Target, a DUF2750 domain-containing protein from an unclassified Oleiphilus: MTKQSLEQLSAMEPEDRYDYTIEQILEHKQLWVLINAQQDFITINYEEDAFSYLPMWPSKEAAVAISEFDQEVTAIAIPVDTFIDDLAEELDQAKIEIGVFPGADTSVWVCDATDFKHEIEDALKSL

Starting binder, an 89-residue minibinder: SLNRERYEIEYPEDLDEEETERLAFKYAHRMRAAARDYYHDPGADEEDLEEVIDFLERIRELFERFEGPAVRLARKQLERKLRRLRREQ

Modelled complex:
């Protein structure tokens, strides 16, 4: 199967980007997030609604291509086992959700960190 | 028991595309938060679950009034969450 370009991926419906991201996490055993100069995760915040999410991408290229922030950001890989064992619970306790592969049209599949963890675990069991 | 006032839903009219997108994100978040609070509350009972399900069903009715990719996505997430919660009844 021919690998889709980043432009094609960004134009997909959010649920298709979600599925693609799961597939890439299973293949590469990692996911990508952005951090700032202070090594803090970059989150998207909606203060009026008191909610935030951590955007995650299936590749470094995807993470850096869509990132338009006022500060310097760096893409880092999070090993999937680190996400499952540690990060998902930390995000859930902080009430920070996950935005999976934000698209060019600002649409994004947002889910609880624990739900995303369980989706990955279930997909791993099906391999 | 959960505070029923936190399950209040506003029924706006004549939203433009950007306002509809914000409404979809707002209520999609509120449905996820309600479900999470129920799952993390060791004192939650059957009445609390029924209130969360009723809240999500009212959000579904709200979303039926609007069109657009954000609302379409939010409806899909809502249906998935409703199925999961109903299995606990």
């Amino acid at each position: 199967m021919t690998k889709q370009s980043l432009e094609q991926l960004s134009a997909m419906e959010p649920e298709d980007r979600y599925d693609y991201t799961i597939e890439q996490i299973l293949e590469h055993k990692q996911l990508w997030v952005l951090i700032n100069a202070q090594q803090d995760f970059i989150t998207i915040n909606y203060e009026e609604d008191a909610f935030s999410y951590l955007p995650m991408w299936p590749s470094k290229e995807a993470a850096v291509a869509i990132s338009e922030f006022d500060q310097e950001v760096t893409a880092i890989a999070i090993p999937v086992d680190t996400f499952i064992d540690d990060l998902a619970e930390e995000l859930d306790q902080a009430k920070i959700e996950i935005g999976v592969f934000p698209g060019a049209d600002t649409s994004v599949w947002v889910c609880d960190a624990t739900d995303f963890k369980h989706e990955i675990e279930d997909a791993l069991k099906s391999l | 028991s959960l505070n029923r006032e936190r399950y209040e839903i506003e029924y706006p009219e004549d939203l433009d595309e950007e306002e509809t997108e914000r409404l979809a994100f707002k209520y999609a978040h509120r449905m996820r938060a309600a479900a999470r609070d129920y799952y993390h509350d060791p004192g939650a009972d059957e009445e609390d679950l029924e209130e969360v399900i009723d809240f999500l069903e009212r959000i579904r009715e709200l979303f039926e009034r609007f069109e657009g990719p954000a609302v379409r996505l939010a409806r899909k997430q809502l249906e998935r969450k409703l199925r999961r919660l109903r299995r606990e009844q």

The site on the target comprised a largely nonpolar patch (Pro14, Phe51, Val108, Trp109 and Val110) among many acidic residues, including Glu15, Asp49, Glu97, Asp112 and Asp115. The starting binder met it with helix 1, through residues such as Phe25, His29, Arg32 and Arg36, and with helix 3, through residues such as Leu73, Gln77, Lys81 and Arg84. All structures and binding outcomes described here were computational predictions, and none came from an assay. Each round mutated the running best, initially the starting binder, and was judged against it.

In round 1, with p.Ala35Ser, the complex was predicted to stay about as stable as before. Neither alanine nor serine at this helix 1 position kept a steady contact with the target. Elsewhere, binder Arg36 gained contact with target Asp92 and binder Arg84 paired with target Glu119, without evident benefit. The starting binder remained the running best.

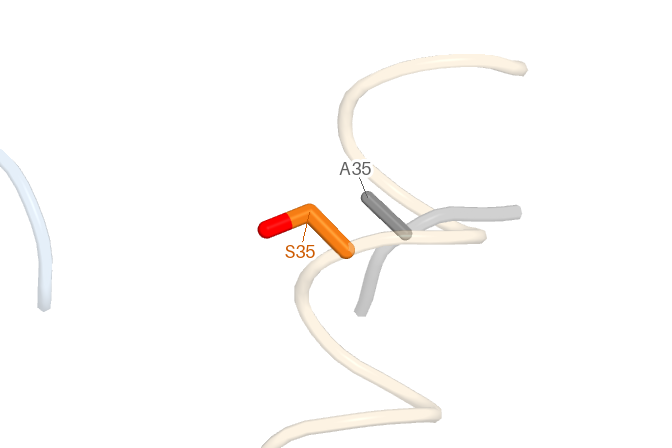
Close-up of p.Ala35Ser, with the old side chain gray and the new one orange; target residues are blue in the close-ups, although none lies near enough to appear here. Throughout, dashed lines are the polar contacts of just the one model drawn; a bond that most other predictions lack is treated as absent in the text.

In round 2, the p.Lys26Arg/p.Arg84Asn variant was predicted to bind about equally well. On helix 1, Lys26 had rested against target Asp49, which the arginine only grazed. On helix 3, the neutral Asn84 gave up the salt bridge from Arg84 to target Asp115, suggesting that this bridge was dispensable. Neither mutation was kept.

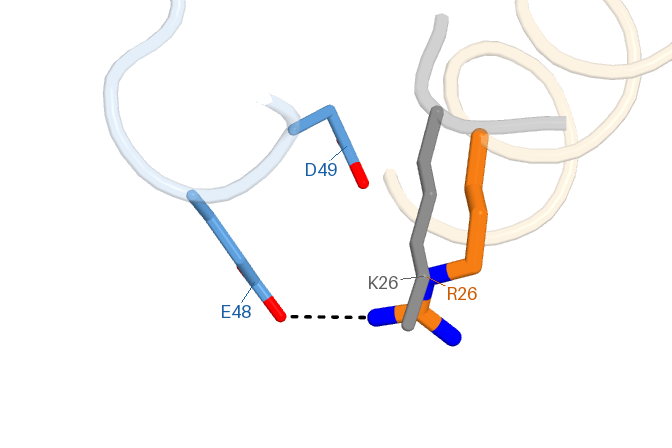
p.Lys26Arg beside target Glu48 and Asp49.

In round 3, the computed outcome of p.Phe25Leu/p.Arg84Leu was a more stable complex. Phe25 on helix 1 had lain against target Phe51 and Val108, whereas the smaller leucine met Tyr46. Leu84 lost the bridge to target Asp115 and made no steady contact, and binder Gln77 lost its hydrogen bond to the backbone of target Val110. These contacts did not readily explain the gain, and neither leucine could be credited alone. The variant became the running best.

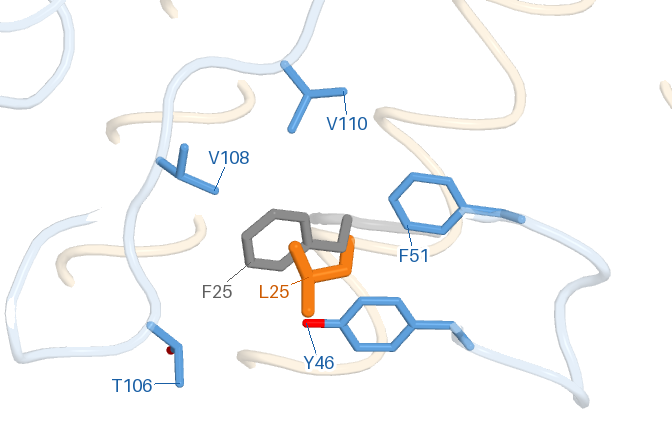
p.Phe25Leu among target Tyr46, Phe51, Thr106, Val108 and Val110.

In round 4, after p.Leu25Glu/p.Lys26Arg, the predicted affinity was about the same. Glu25 abandoned the leucine's contact with target Tyr46, while Arg26, like the lysine before it, only brushed target Asp49. Nonpolar contact at position 25 therefore appeared to be inessential. The running best was unchanged.

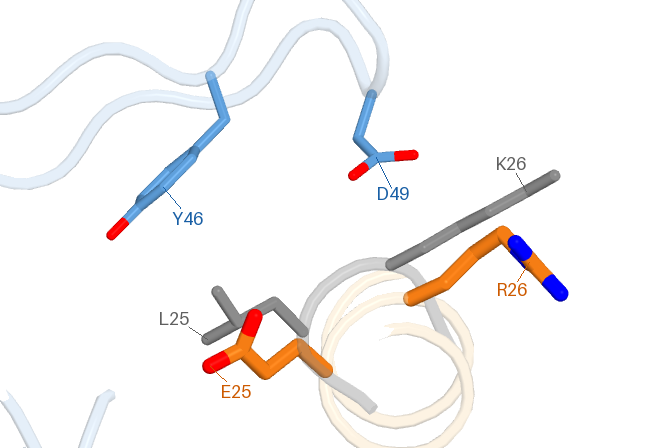
p.Leu25Glu/p.Lys26Arg with target Tyr46 and Asp49.

In round 5, owing to p.Arg32Thr, the modelled complex weakened greatly. Arg32 on helix 1 had lain against target Glu97 and Val110 and formed a salt bridge with Glu97. With threonine, the binder could no longer be placed reliably on the target. Because the mutation stood alone, the loss belonged to this position, probably because a short, neutral side chain supplied neither the reach nor the charge of arginine. It was discarded.

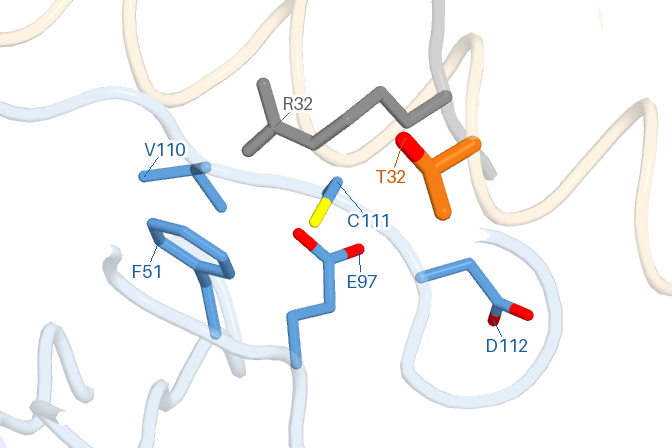
p.Arg32Thr near target Phe51, Glu97, Val110, Cys111 and Asp112.

In round 6, the p.Leu25Phe/p.Gln77Phe variant was predicted to bind far worse and was rejected. Leu25 had touched target Tyr46, and Gln77 on helix 3 had lain against target Trp109, but the variant gave no dependable arrangement from which to read new contacts. Since the starting binder had accommodated Phe25, the bulky ring at position 77 was the likelier cause, although it was not tested separately.

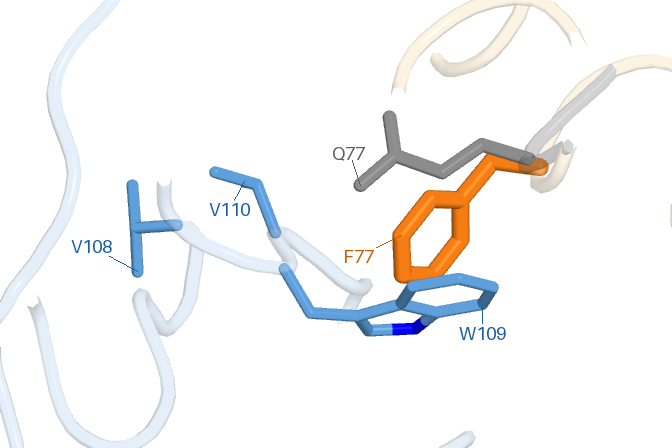
p.Gln77Phe, overlaid on the earlier design's pose, with target Val108, Trp109 and Val110.

In round 7, the computed outcome of p.Arg32Tyr/p.Gln77Ile was a severely destabilized complex. The mutations replaced the binder's partners for target Glu97 and Trp109 together, and the binding orientation became uncertain. Tyrosine was larger than the threonine tried earlier but likewise lacked a positive charge, consistent with a need for the Glu97 salt bridge. The effect of the branched Ile77 could not be separated, and both were dropped.

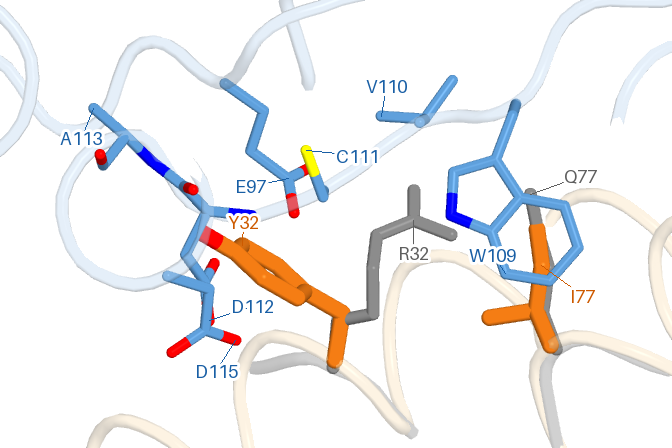
p.Arg32Tyr/p.Gln77Ile, superposed on the earlier design's pose, with target residues including Glu97, Trp109, Val110 and Asp112.

In round 8, after p.His29Phe/p.Gln77Met, the predicted affinity was lower. His29 on helix 1 had both contacted target Phe51 and hydrogen-bonded to target Glu97; phenylalanine preserved only the former. Met77 kept the contact with target Trp109 and added Val110, while binder Arg36 paired with target Glu97 and moved clear of the like-charged Lys95. These gains did not compensate, perhaps because polar groups were needed at position 29, position 77 or both. The running best stood.

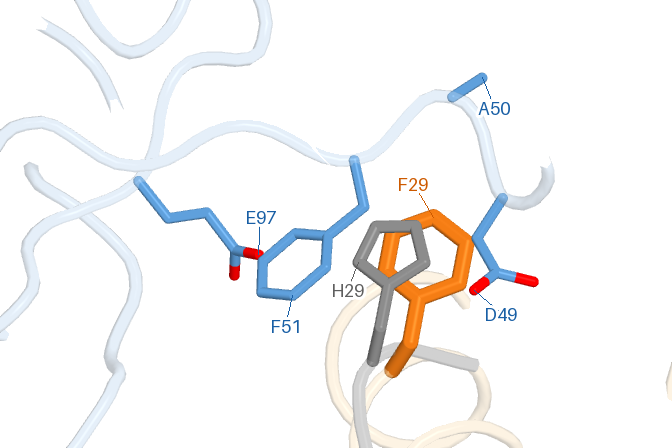
p.His29Phe beside target Asp49, Ala50, Phe51 and Glu97.

In round 9, with p.Leu73Gln/p.Lys76Gln on helix 3, the modelled complex weakened. Gln73 retained the leucine's contacts with target Pro14 and Trp109 and added a hydrogen bond to the Val108 backbone. Gln76 only skimmed target Glu15 and Trp109, whereas the lysine had rested on Trp109. Elsewhere, binder Gln77 regained its bond to the target Val110 backbone, Arg80 switched from target Glu119 to Glu15, and Arg32 lost its packing against target Glu97. The new hydrogen bonds apparently did not repay a more polar cover for the tryptophan and one less positive charge. The variant was set aside.

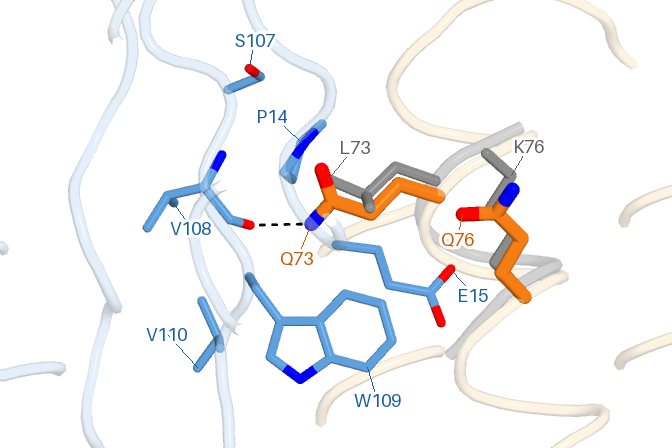
p.Leu73Gln/p.Lys76Gln with target Pro14, Glu15 and Ser107 through Val110.

In round 10, the p.Arg22Ile/p.Arg80Phe variant was predicted to bind worse. On helix 1, Ile22 exchanged a salt bridge with target Glu48 for simple contact with Glu47. On helix 3, Arg80 had lain against target Trp109 and paired with Glu119, but phenylalanine held neither. Binder Arg36 again left target Lys95 for Glu97. Removing two positive charges from an acidic surface plausibly accounted for the decline, and neither mutation was retained.

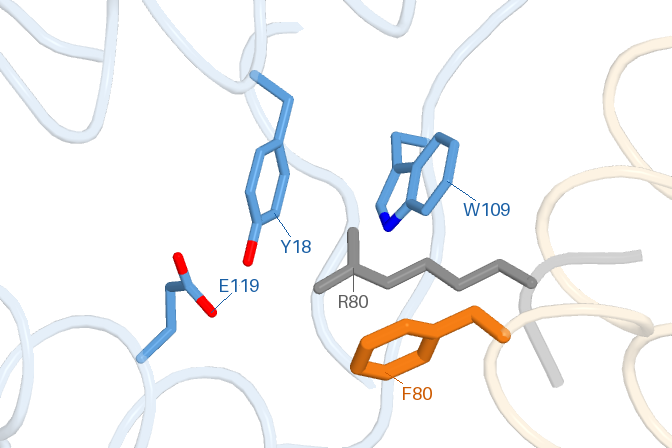
p.Arg80Phe near target Tyr18, Trp109 and Glu119.

In round 11, the computed outcome of p.Arg32Glu/p.Lys81Glu was a large loss of stability. Arg32 had paired with target Glu97, and Lys81 on helix 3 with target Asp115. Reversing both charges presumably turned attraction into repulsion, and no trustworthy model of the complex emerged. Given round 5, losing Arg32 might have sufficed. The running best was retained.

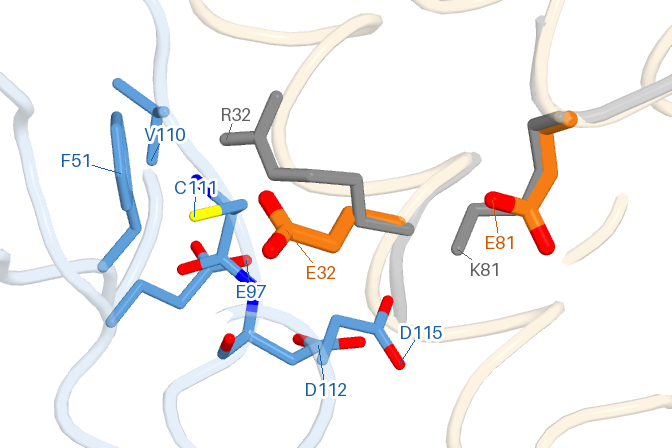
p.Arg32Glu/p.Lys81Glu, placed on the earlier design's pose, with target residues including Glu97, Asp112 and Asp115.

In round 12, after p.Leu25Glu/p.Leu73Ser, the predicted affinity was much lower. The leucines had contacted target Tyr46 and the Pro14 and Trp109 pair, respectively, and without them the binder found no well-defined position. Glu25 had been tolerated in round 4, so suspicion fell on Ser73, which was probably too small and polar to cover the two rings. The variant was not carried forward.

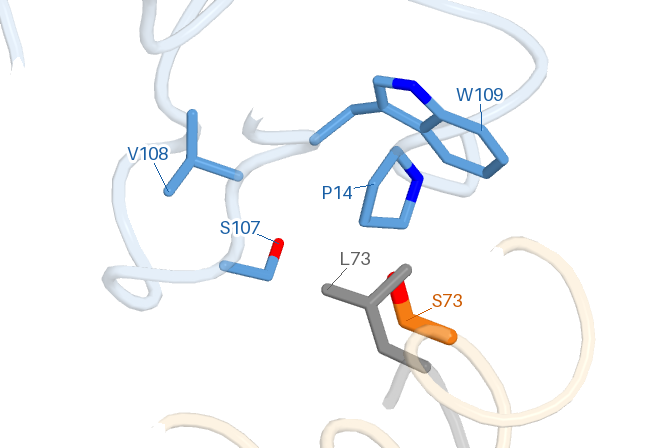
p.Leu73Ser facing target Pro14, Ser107, Val108 and Trp109.

In round 13, owing to p.Arg36Met/p.Gln77His, the modelled complex weakened sharply. Arg36 on helix 1 had formed a salt bridge and a backbone hydrogen bond with target Asp92, although it also sat near the positive Lys95. Gln77 had contacted target Trp109. The variant's placement was too uncertain to assign blame, though a ring at position 77 had also accompanied the large loss in round 6. Both mutations were discarded.

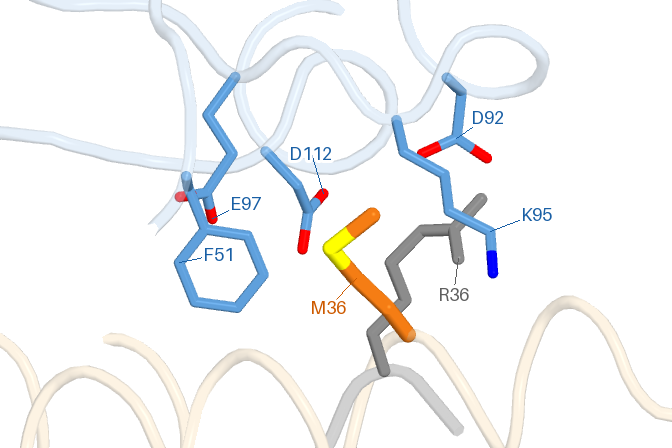
p.Arg36Met among target Phe51, Asp92, Lys95, Glu97 and Asp112.

In round 14, the p.Arg6Glu/p.Lys26Arg variant was predicted to bind better. Where Lys26 had only brushed target Asp49, Arg26 now lay against it and formed a salt bridge. Position 6, in a binder loop, made no steady contact with either side chain. The new bridge may have helped, but Arg26 had brought no gain in the pairings of rounds 2 and 4, so an indirect effect of Glu6 remained possible. Both mutations entered the running best.

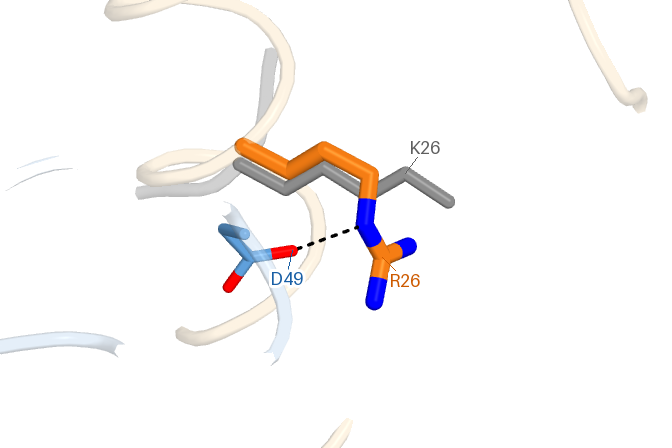
p.Lys26Arg with target Asp49.

In round 15, the computed outcome of p.Arg22Ala/p.Leu73Asp was a strongly destabilized complex. Ala22 lost the salt bridges to target Glu48 and Asp49. Asp73 still touched target Trp109 but no longer Pro14, and placed a carboxylate against a nonpolar surface, which was probably costly. A salt bridge from binder Arg72 to target Glu13 and a restored hydrogen bond from binder Gln77 to the target Val110 backbone did not make up the difference. The variant was rejected.

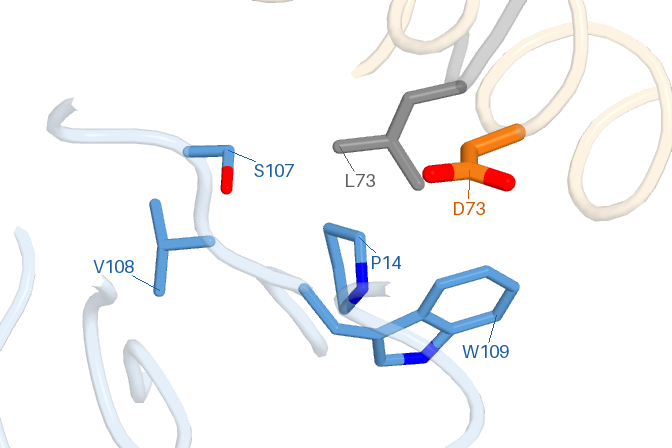
p.Leu73Asp near target Pro14, Ser107, Val108 and Trp109.

In round 16, after p.Arg22Glu/p.His29Arg, the predicted affinity was lower. Glu22 lost the bridges to target Glu48 and Asp49. Arg29 kept contact with target Phe51 but paired with Asp49 instead of hydrogen-bonding to Glu97, while binder Arg26 lost Asp49 and Leu25 lost Tyr46. The new arginine thus seemed to take over an existing partner rather than add one. On helix 3, Lys76 gained contact with target Trp109 and Arg80 paired with Glu15 and Asp19, but the running best stood.

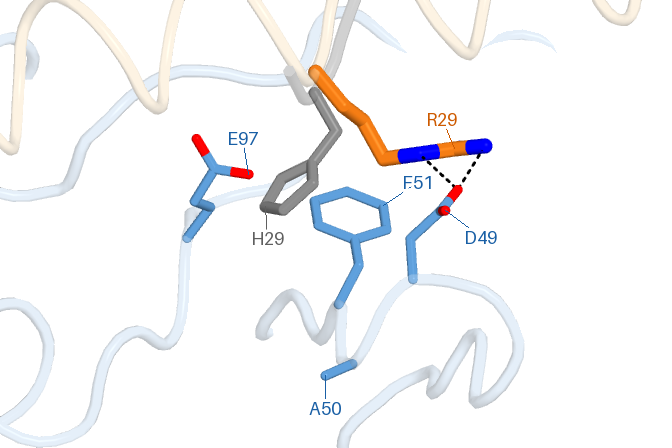
p.His29Arg with target Asp49, Ala50, Phe51 and Glu97.

In round 17, owing to p.Arg36Val, the modelled complex strengthened. In the running best, Arg36 had only grazed target Asp92 and Asp112, whereas valine sat against both. Further along helix 1, Tyr39 gained contact with target Thr114 and a hydrogen bond to Asp115, and His40 reached Asp92. Binder Leu25 and Arg26 lost their contacts with target Tyr46 and Asp49. The compact side chain probably let this end of the helix settle closer, and the result suggested that loss of the arginine's charge did not by itself explain round 13. The variant became the running best.

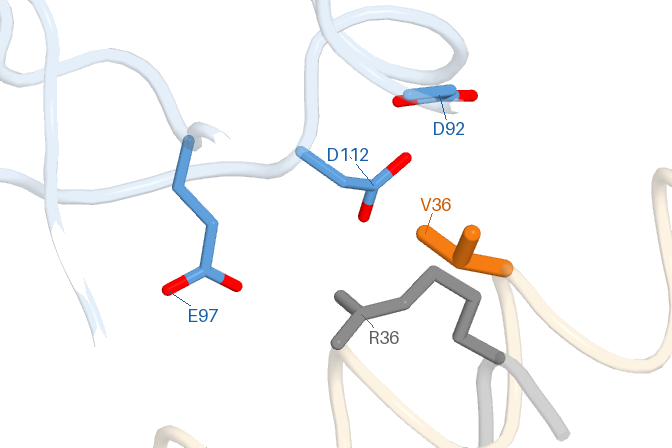
p.Arg36Val beside target Asp92, Glu97 and Asp112.

In round 18, the p.Asp37Glu/p.Lys81Val variant was predicted to bind far worse, with no reliable bound arrangement. Asp37 on helix 1 had made only glancing contact with target Lys95, whereas Lys81 had paired with both target Asp112 and Asp115. Loss of the lysine was the more plausible cause, since valine could form neither bridge and glutamate preserved the charge at position 37. Neither mutation was kept.

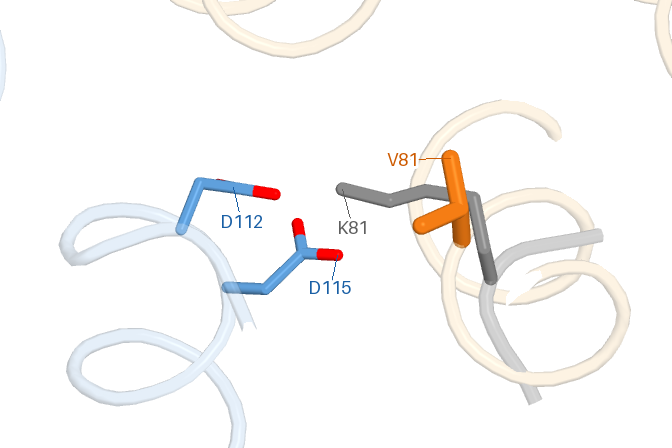
p.Lys81Val, overlaid on the earlier design's pose, with target Asp112 and Asp115.

In round 19, the computed outcome of p.Ala35Ser/p.Glu61Asp was a more stable complex. Unlike the alanine, Ser35 lightly touched target Asp112. Position 61 on helix 2 had no steady contact before or after, and binder Lys81 lost its packing against target Asp115 while keeping the salt bridge. The contacts offered little explanation, particularly as Ser35 alone had made no difference in the starting binder. Both mutations were carried forward.

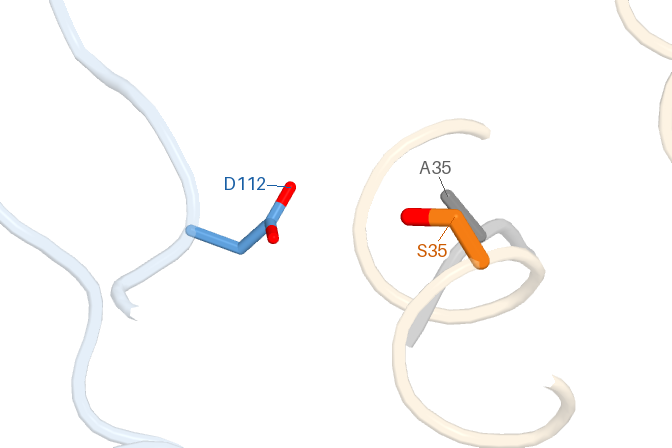
p.Ala35Ser next to target Asp112.

The round 19 variant was the best design overall, with a confidently modelled interface and far better predicted binding than the starting binder. It carried p.Arg6Glu/p.Phe25Leu/p.Lys26Arg/p.Ala35Ser/p.Arg36Val/p.Glu61Asp/p.Arg84Leu.

Final binder: SLNREEYEIEYPEDLDEEETERLALRYAHRMRAASVDYYHDPGADEEDLEEVIDFLERIRDLFERFEGPAVRLARKQLERKLRLLRREQ

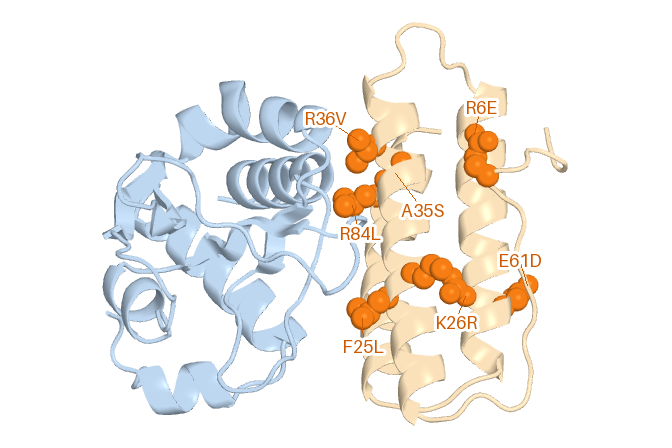
The final complex, with the target pale blue, the binder pale orange and the side chains that differ from the start shown as orange spheres.

On binder helix 1, the predictions favored a long, positive side chain at position 32, where arginine paired with target Glu97 and lay against Val110 and Cys111. They also favored a compact valine at position 36, against target Asp92 and Asp112, with Tyr39 reaching Thr114, Asp115 and His118, and His40 reaching Glu89 and Asp92. Only for these two positions did single mutations establish a preference. His29, hydrogen-bonded to target Glu97, and Arg22, paired with Glu48, also appeared worth keeping, and Asp37 paired with target Lys95. Positions 25 and 26 were more permissive.

On helix 3, the predictions favored nonpolar Leu73 against target Pro14 and Trp109, with Lys76, Gln77 and Arg80 also covering the tryptophan. Positive side chains matched the surrounding target acids: Lys76 with Glu15, Arg80 with Glu15, Asp19 and Glu119, Lys81 with Asp112 and Asp115, and Arg87 with Asp122. Position 84 needed no charge, and its leucine finally rested against target Asp115 and Glu119.

Above all, the predictions argued against replacing Arg32. On the weaker evidence of paired mutations, they also disfavored removing the positive charge at positions 22, 76, 80 or 81, placing a polar or acidic residue at 73, and exchanging Gln77 for an aromatic or nonpolar side chain.